# Mutating a minibinder against FabZ

The target was the 3-hydroxyacyl-ACP dehydratase FabZ from Paenibacillus.

Target sequence: MNEIYSLLEQRPPFLFLDKLLELEEGVYAKAVKNISMNEPFFSGHFPRQPIMPGALIMEAAAQLCAVVMGRADEQPDKLPVLIKVELMKFLKPVVPGDRLELEARLLSGTPSLAKFSVEGFVEGRKATNGILVFSFI

Starting minibinder: GDGDEVEVEIDQNDPEVQKMLMEKYPPLFEIFAEEAEKNGYDLSDPEQGRLVYRDIIRILALVAVVEKMANQ

Modelled complex:
């Protein structure tokens, strides 16, 4: 079984992580999303300048946070819900041909809340960073 | 940061919020629905349709969050 398939319930076309590089459950994870010209979201975004939407970069980062949090696969009513975004910045466009390397680190957590630092890099230069806060209902 | 935060006030499980997101972002909904079918989902099957719909709504909600960030 693919390693990411065992850690996330999302599947293509809703899975935005291609390869897991590092995982310390409850602490930190690092993963890759390769950006292809054939990604469906490039049609219309933008006709002459394909740029990965920030919302999808954020979805990829959120999936990586879920990997750090570990499995909630058999309890859908306990899935994390994003409730707050802090200090989120999109510093460089992410474009076809890029290898987006994402990092997520748990900053603090309680039984009801988890707060993550997320960062994204292309060729070692920071493309995005921010803080994502999740609630567990 | 003194104004660098955005509350995600979008309840993705609220049917009225779901309807609003679909009406506001119809091309993106269609794009992902078509991609789901290309990846083997049968959207006429109630369980598979529900899973695809859920994942699309989550993406649309993030689009709305990013737009809110850009407008604050």
């Amino acid at each position: 079984m693919n390693e990411i398939y065992s850690l996330l319930e999302q599947r293509p076309p809703f899975l935005f992580l291609d390869k897991l590089l590092e995982l310390e459950e409850g602490v930190y994870a690092k993963a890759v999303k390769n950006i292809s010209m054939n990604e469906p979201f490039f049609s219309g975004h933008f006709p002459r300048q394909p740029i990965m939407p920030g919302a999808l970069i954020m979805e990829a980062a959120a999936q990586l946070c879920a990997v750090v949090m570990g499995r909630a696969d058999e309890q859908p009513d306990k899935l994390p819900v994003l409730i707050k975004v802090e200090l989120m910045k999109f510093l460089k466009p992410v474009v076809p041909g890029d290898r987006l390397e994402l990092e997520a680190r748990l900053l603090s957590g309680t039984p009801s809340l988890a707060k993550f630092s997320v960062e994204g890099f292309v060729e070692g230069r920071k493309a995005t960073n921010g803080i994502l806060v999740f609630s567990f209902i | 940061g003194d104004g660098d935060e955005v509350e995600v006030e979008i309840d993705q499980n609220d049917p009225e919020v779901q309807k609003m997101l679909m009406e506001k972002y119809p091309p993106l909904f269609e794009i992902f629905a078509e991609e789901a079918e290309k990846n083997g989902y049968d959207l006429s099957d109630p369980e598979q349709g529900r899973l695809v719909y859920r994942d699309i709504i989550r993406i649309l909600a993030l689009v709305a969050v990013v737009e809110k960030m850009a407008n604050q």

All structures and outcomes here were computed, by predicting each complex and scoring its interface, and none was measured.

## 1. R54Y

R54Y was computed to be unfavorable. In the starting design, R54 on binder helix 3 formed a salt bridge with target E9, whereas the neutral tyrosine found no steady partner. Binder F32 also lost contact with target F16, and binder I59 with target F14 and F16. The cost may have come from this looser hydrophobic packing, the missing charge pair, or both.

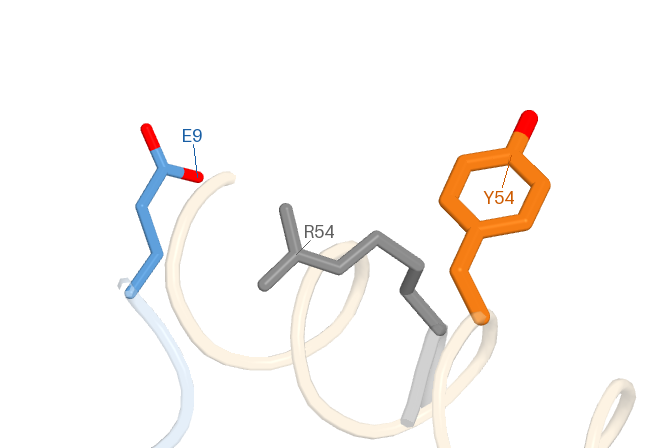
R54Y beside target E9, with the old side chain gray, the new one orange and target residues blue. Only one of the repeated predictions is pictured each time, with dashes for its possible hydrogen bonds; the discussion ignores those that don't recur across predictions.

## 2. F32W

F32W scored above the starting design and became the parent sequence. F32, on binder helix 2, had rested against target F14, F16 and L56. Tryptophan kept those partners and reached target P13 and P40 too, although binder I31 lost its contact with P40. The broader ring probably covered this patch of aromatic, leucine and proline side chains more completely.

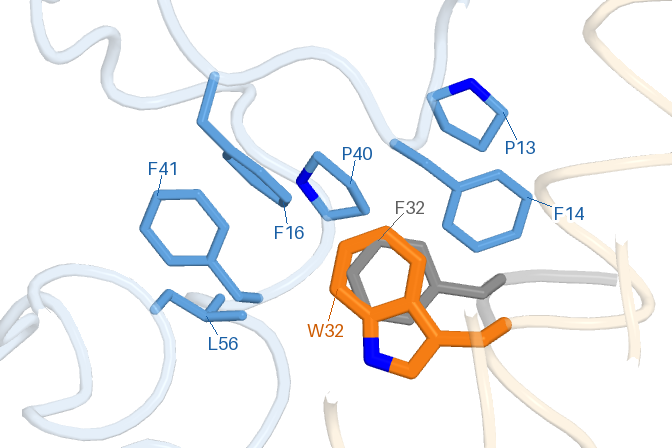
F32W with target P13, F14, F16, P40, F41 and L56.

## 3. I31F + D55N

I31F + D55N came out far ahead in the prediction, and both mutations were carried forward. On binder helix 2, I31 had lacked a steady contact, but phenylalanine packed against target P40 and F41, while binder W32 gave up P40. On helix 3, N55 lay against target F14 as D55 had. Added aromatic packing and the removal of a charge beside a hydrophobic ring were both plausible benefits, but neither mutation was tested alone.

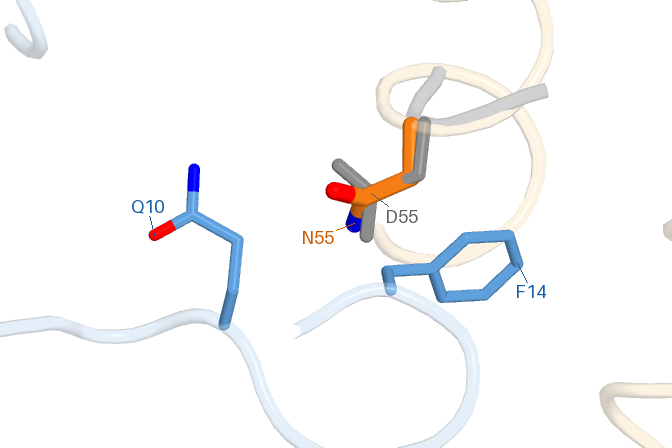
D55N with target Q10 and F14.

## 4. W32V

By the model, W32V was far less likely to bind than the parent sequence. Tryptophan had spanned target P13, F14, F16 and L56, of which valine reached only F14. The order at binder position 32, tryptophan over phenylalanine and far over valine, suggested that this patch needed a large surface as well as a hydrophobic one.

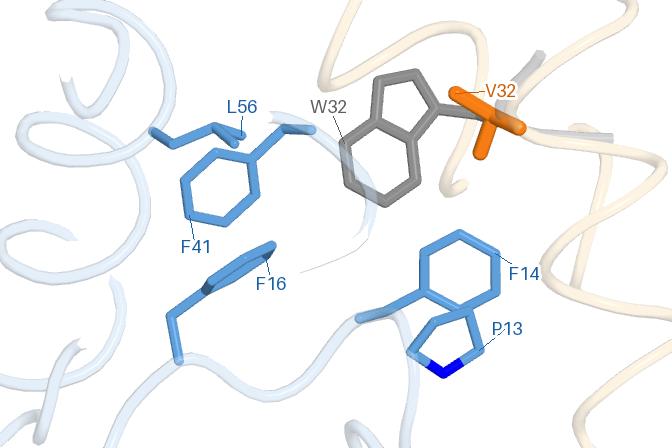
W32V with target P13, F14, F16, F41 and L56.

## 5. D4E + V6K

D4E + V6K scored level with the parent sequence and was not kept. Binder position 4, in the N-terminal loop, had no steady contact with either acid. On strand 1, K6 retained the backbone hydrogen bond that V6 made to target L87 in the parent sequence. Such bonds use main-chain atoms, which probably explained the tolerance for lysine.

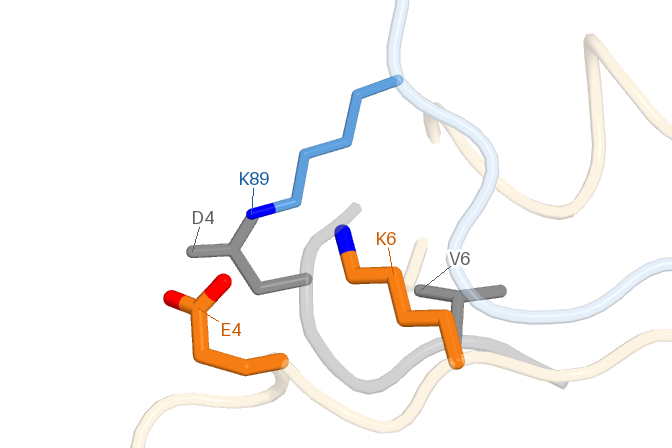
D4E + V6K with target K89.

## 6. E5D

E5D made no appreciable difference to the score, so the parent sequence stood. This binder loop residue only grazed target L87 before and after, and shortening the acid apparently disturbed little.

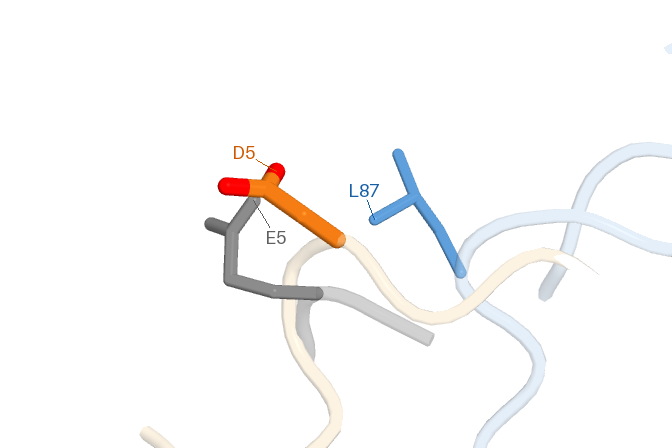
E5D beside target L87.

## 7. E7Q + E9Q

E7Q + E9Q came out even in the prediction and was set aside. On binder strand 1, E7 had formed a salt bridge with target K84 but also sat near the like charge of target E86. Q7 still packed against both, and binder Q9 stayed against K84. Losing an attraction and a repulsion together may have roughly cancelled.

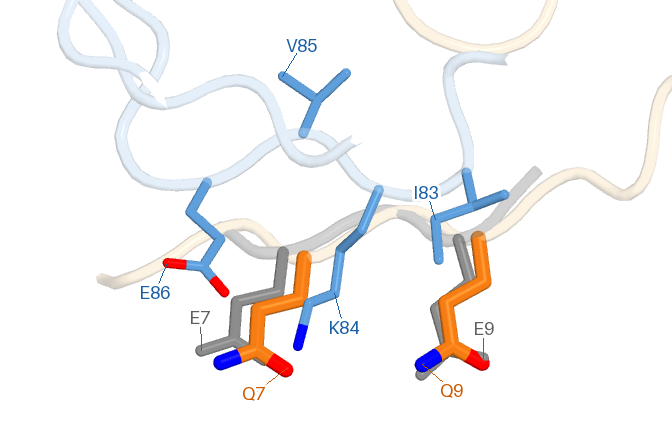
E7Q + E9Q with target I83, K84, V85 and E86.

## 8. R58L + L62E

R58L + L62E was computed to be neutral, leaving the parent sequence in place. On binder helix 3, L58 still touched target E59 but could not form the arginine's salt bridge with it. E62 kept the leucine's contacts with target A55, M58 and E59, while bringing a like charge near E59. The bridge from binder R54 to target E9 also disappeared. These changes looked electrostatically costly, and the contacts did not explain the steady score.

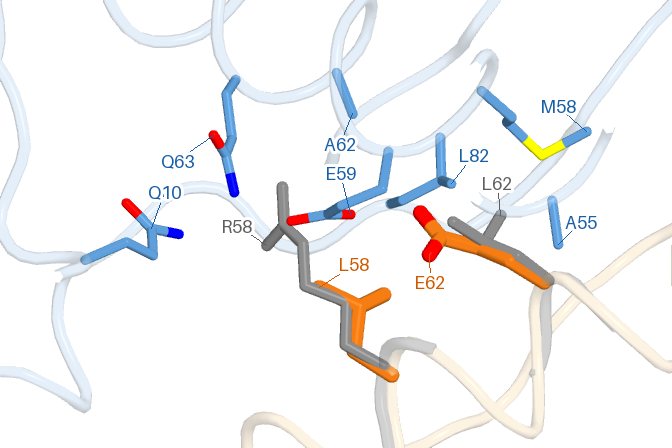
R58L + L62E with target Q10, A55, M58, E59, A62, Q63 and L82.

## 9. E9D + N13V

E9D + N13V was inferior to the parent sequence by the score. Binder E9 had lain against target K84, whereas the shorter aspartate merely brushed target V81, L82 and I83. In the following binder loop, V13 lost the asparagine's faint contacts with target V81 and I137. Binder E7 also came away from K84. Strand 1 may have been seated less well, though neither mutation could be blamed individually.

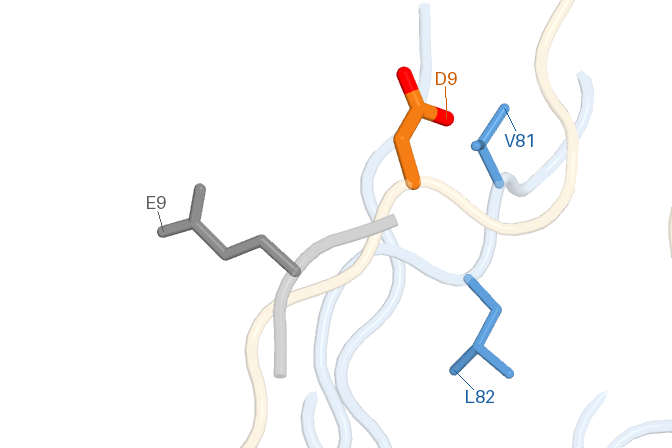
E9D with target V81 and L82, the old binder overlaid on the new pose.

## 10. L62V

L62V scored below the parent sequence. Valine on binder helix 3 still met target A55 and M58 but no longer reached E59, and binder I10 lost its packing against target L82 and I83. A new salt bridge from binder R50 to target D77 did not make up the difference. Since glutamate had kept the leucine's contacts in mutant 8, side-chain length seemed to matter more here than hydrophobicity.

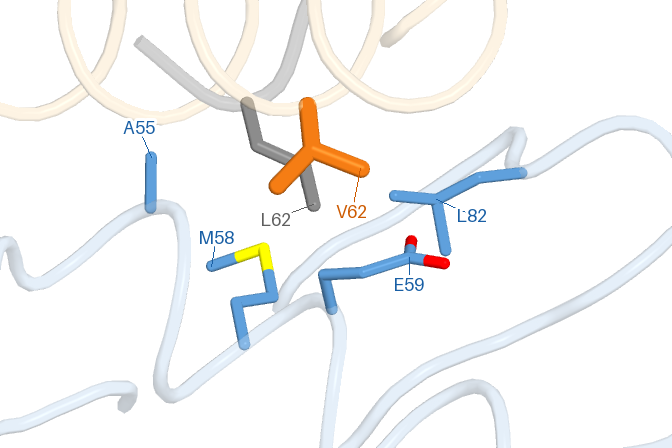
L62V with target A55, M58, E59 and L82.

## 11. I10V

The prediction placed I10V on a par with the parent sequence, which was retained. In the loop after binder strand 1, valine kept the backbone hydrogen bond to target I83 but lost the isoleucine's packing against L82 and I83. That packing apparently contributed little.

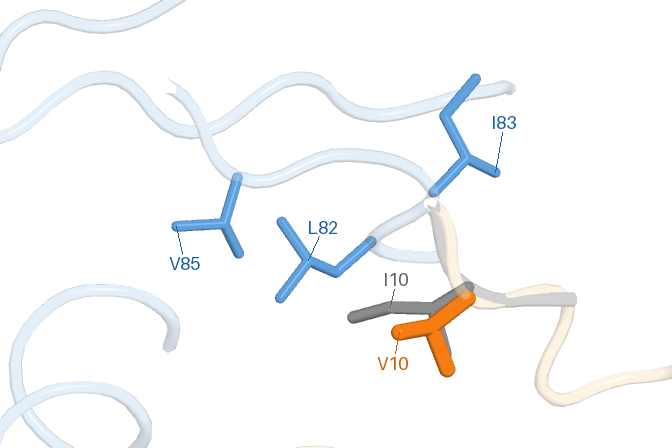
I10V with target L82, I83 and V85.

## 12. E5D + Q12M

E5D + Q12M was neither superior nor inferior by the score and was not adopted. Binder D5 packed against target L87, which E5 had only skimmed. In the loop after strand 1, binder Q12 had hydrogen-bonded to the backbone of target L82, and methionine replaced that bond with nonpolar contact to the same residue. The exchange may have been about even.

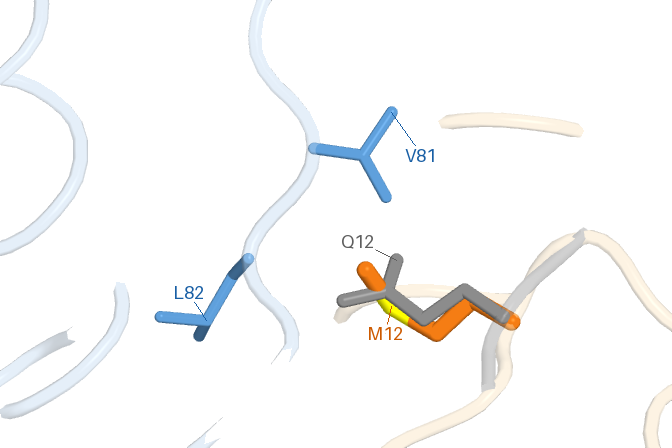
Q12M with target V81 and L82.

## 13. I10G

I10G was about as likely to bind as the parent sequence, by the model, and was not kept. Glycine lost both the packing against target L82 and I83 and the backbone bond to I83, and binder E7 lost its salt bridge with target K84. Meanwhile, binder D4 gained a backbone bond to target L87, and binder E5 settled against K84. The N-terminal segment seemed able to compensate by pairing differently.

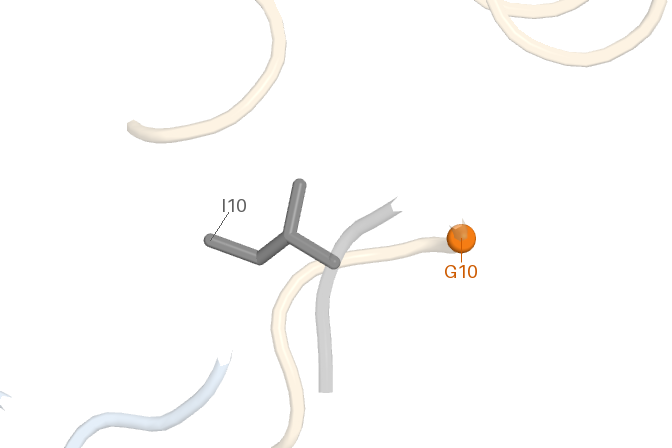
I10G with the old binder overlaid on the new pose, and no target residue near enough to draw.

## 14. V6L + R54N

V6L + R54N scored about the same as the parent sequence, which again stood. On binder strand 1, L6 kept the backbone bond to target L87 and added side-chain packing against it. On helix 3, N54 lost the salt bridge to target E9. The leucine may have offset that loss, or the bridge may have been worth little, as mutant 8 also suggested. The penalty for R54Y therefore could not be assigned to the missing bridge alone.

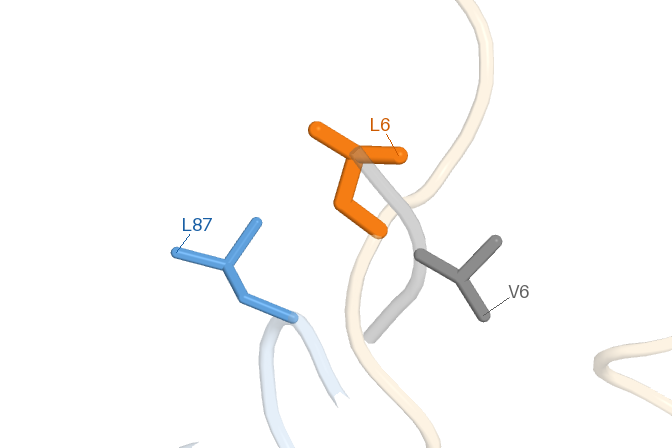
V6L beside target L87.

## 15. E7T + V8M + N39H

E7T + V8M + N39H was computed to be favorable and became the parent sequence. On binder strand 1, T7 gave up the salt bridge with target K84, escaped the repulsion from target E86 while still touching it, and hydrogen-bonded to the backbone of target L87. M8 kept the backbone bond to target V85, and H39 on helix 2 lay against target P12 and P13 as N39 had.

Binder V6 also gained a backbone bond to target M88, although binder M69 lost contact with that residue. Closer strand pairing was a plausible source of the gain, since neutralizing position 7 had not sufficed in mutant 7, but no single mutation was isolated.

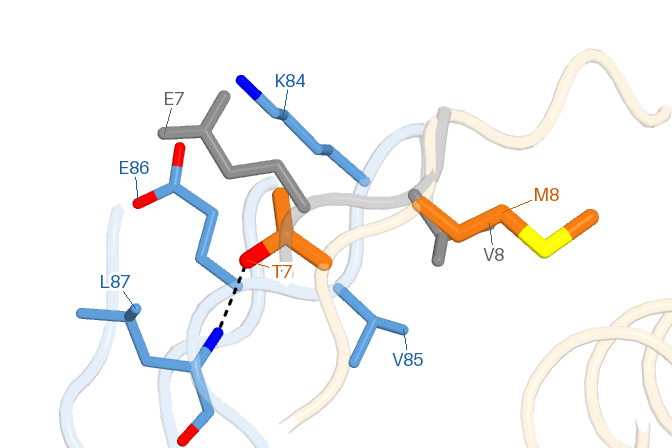
E7T + V8M with target K84, V85, E86 and L87.

## 16. N13T + Y41L

N13T + Y41L finished level in the prediction and was not carried forward. Binder T13 packed against target V81, which the asparagine had only grazed. In the loop after helix 2, binder L41 traded the tyrosine's packing on target P13 for glancing contacts with P12, P13 and F14. A small gain and a small loss may have balanced.

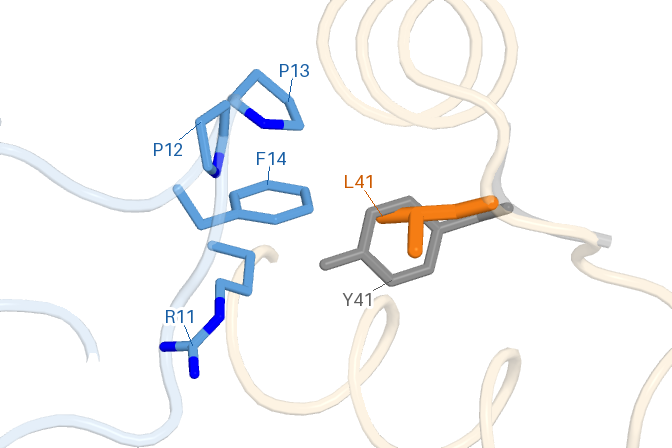
Y41L with target R11, P12, P13 and F14.

## What the predictions favored against FabZ

Mutant 15 was the best design overall, carrying I31F, F32W, D55N, E7T, V8M and N39H. It scored far above the starting design, and its interface was predicted with confidence.

Final sequence: GDGDEVTMEIDQNDPEVQKMLMEKYPPLFEFWAEEAEKHGYDLSDPEQGRLVYRNIIRILALVAVVEKMANQ

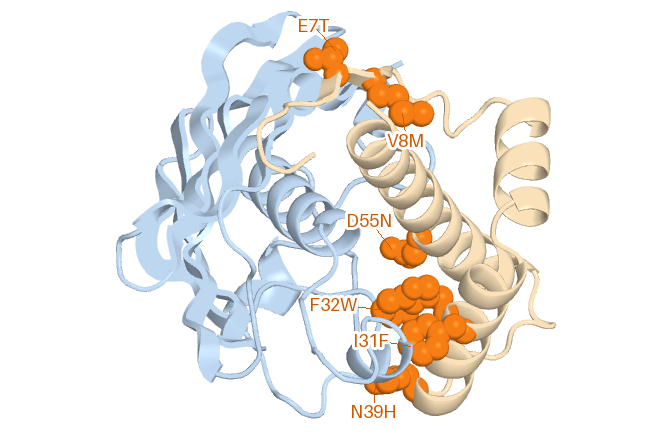
The final complex, with the target pale blue, the binder pale orange and the side chains changed from the start as orange spheres.

The predictions most clearly favored broad aromatic cover of target P13, F14, F16, P40, F41 and L56. Tryptophan was the best residue tried at binder position 32. The largest gain paired phenylalanine at 31 with a neutral asparagine at 55, beside target F14. Binder V52, I56 and I59 completed the nonpolar surroundings of that ring, and position 62 appeared to need enough length to span target A55, M58 and E59.

Along target I83 to M88, the modelled interface relied on backbone pairing with binder strand 1, with a small polar threonine at position 7 in the best design. Side chains at binder positions 4, 5, 6 and 10 tolerated change, and the salt bridges from 7, 54 and 58 could each be lost in some mutant without a predicted penalty. The changes to avoid, by the model, were valine at 32 above all, then valine at 62, tyrosine at 54 and the combination E9D + N13V.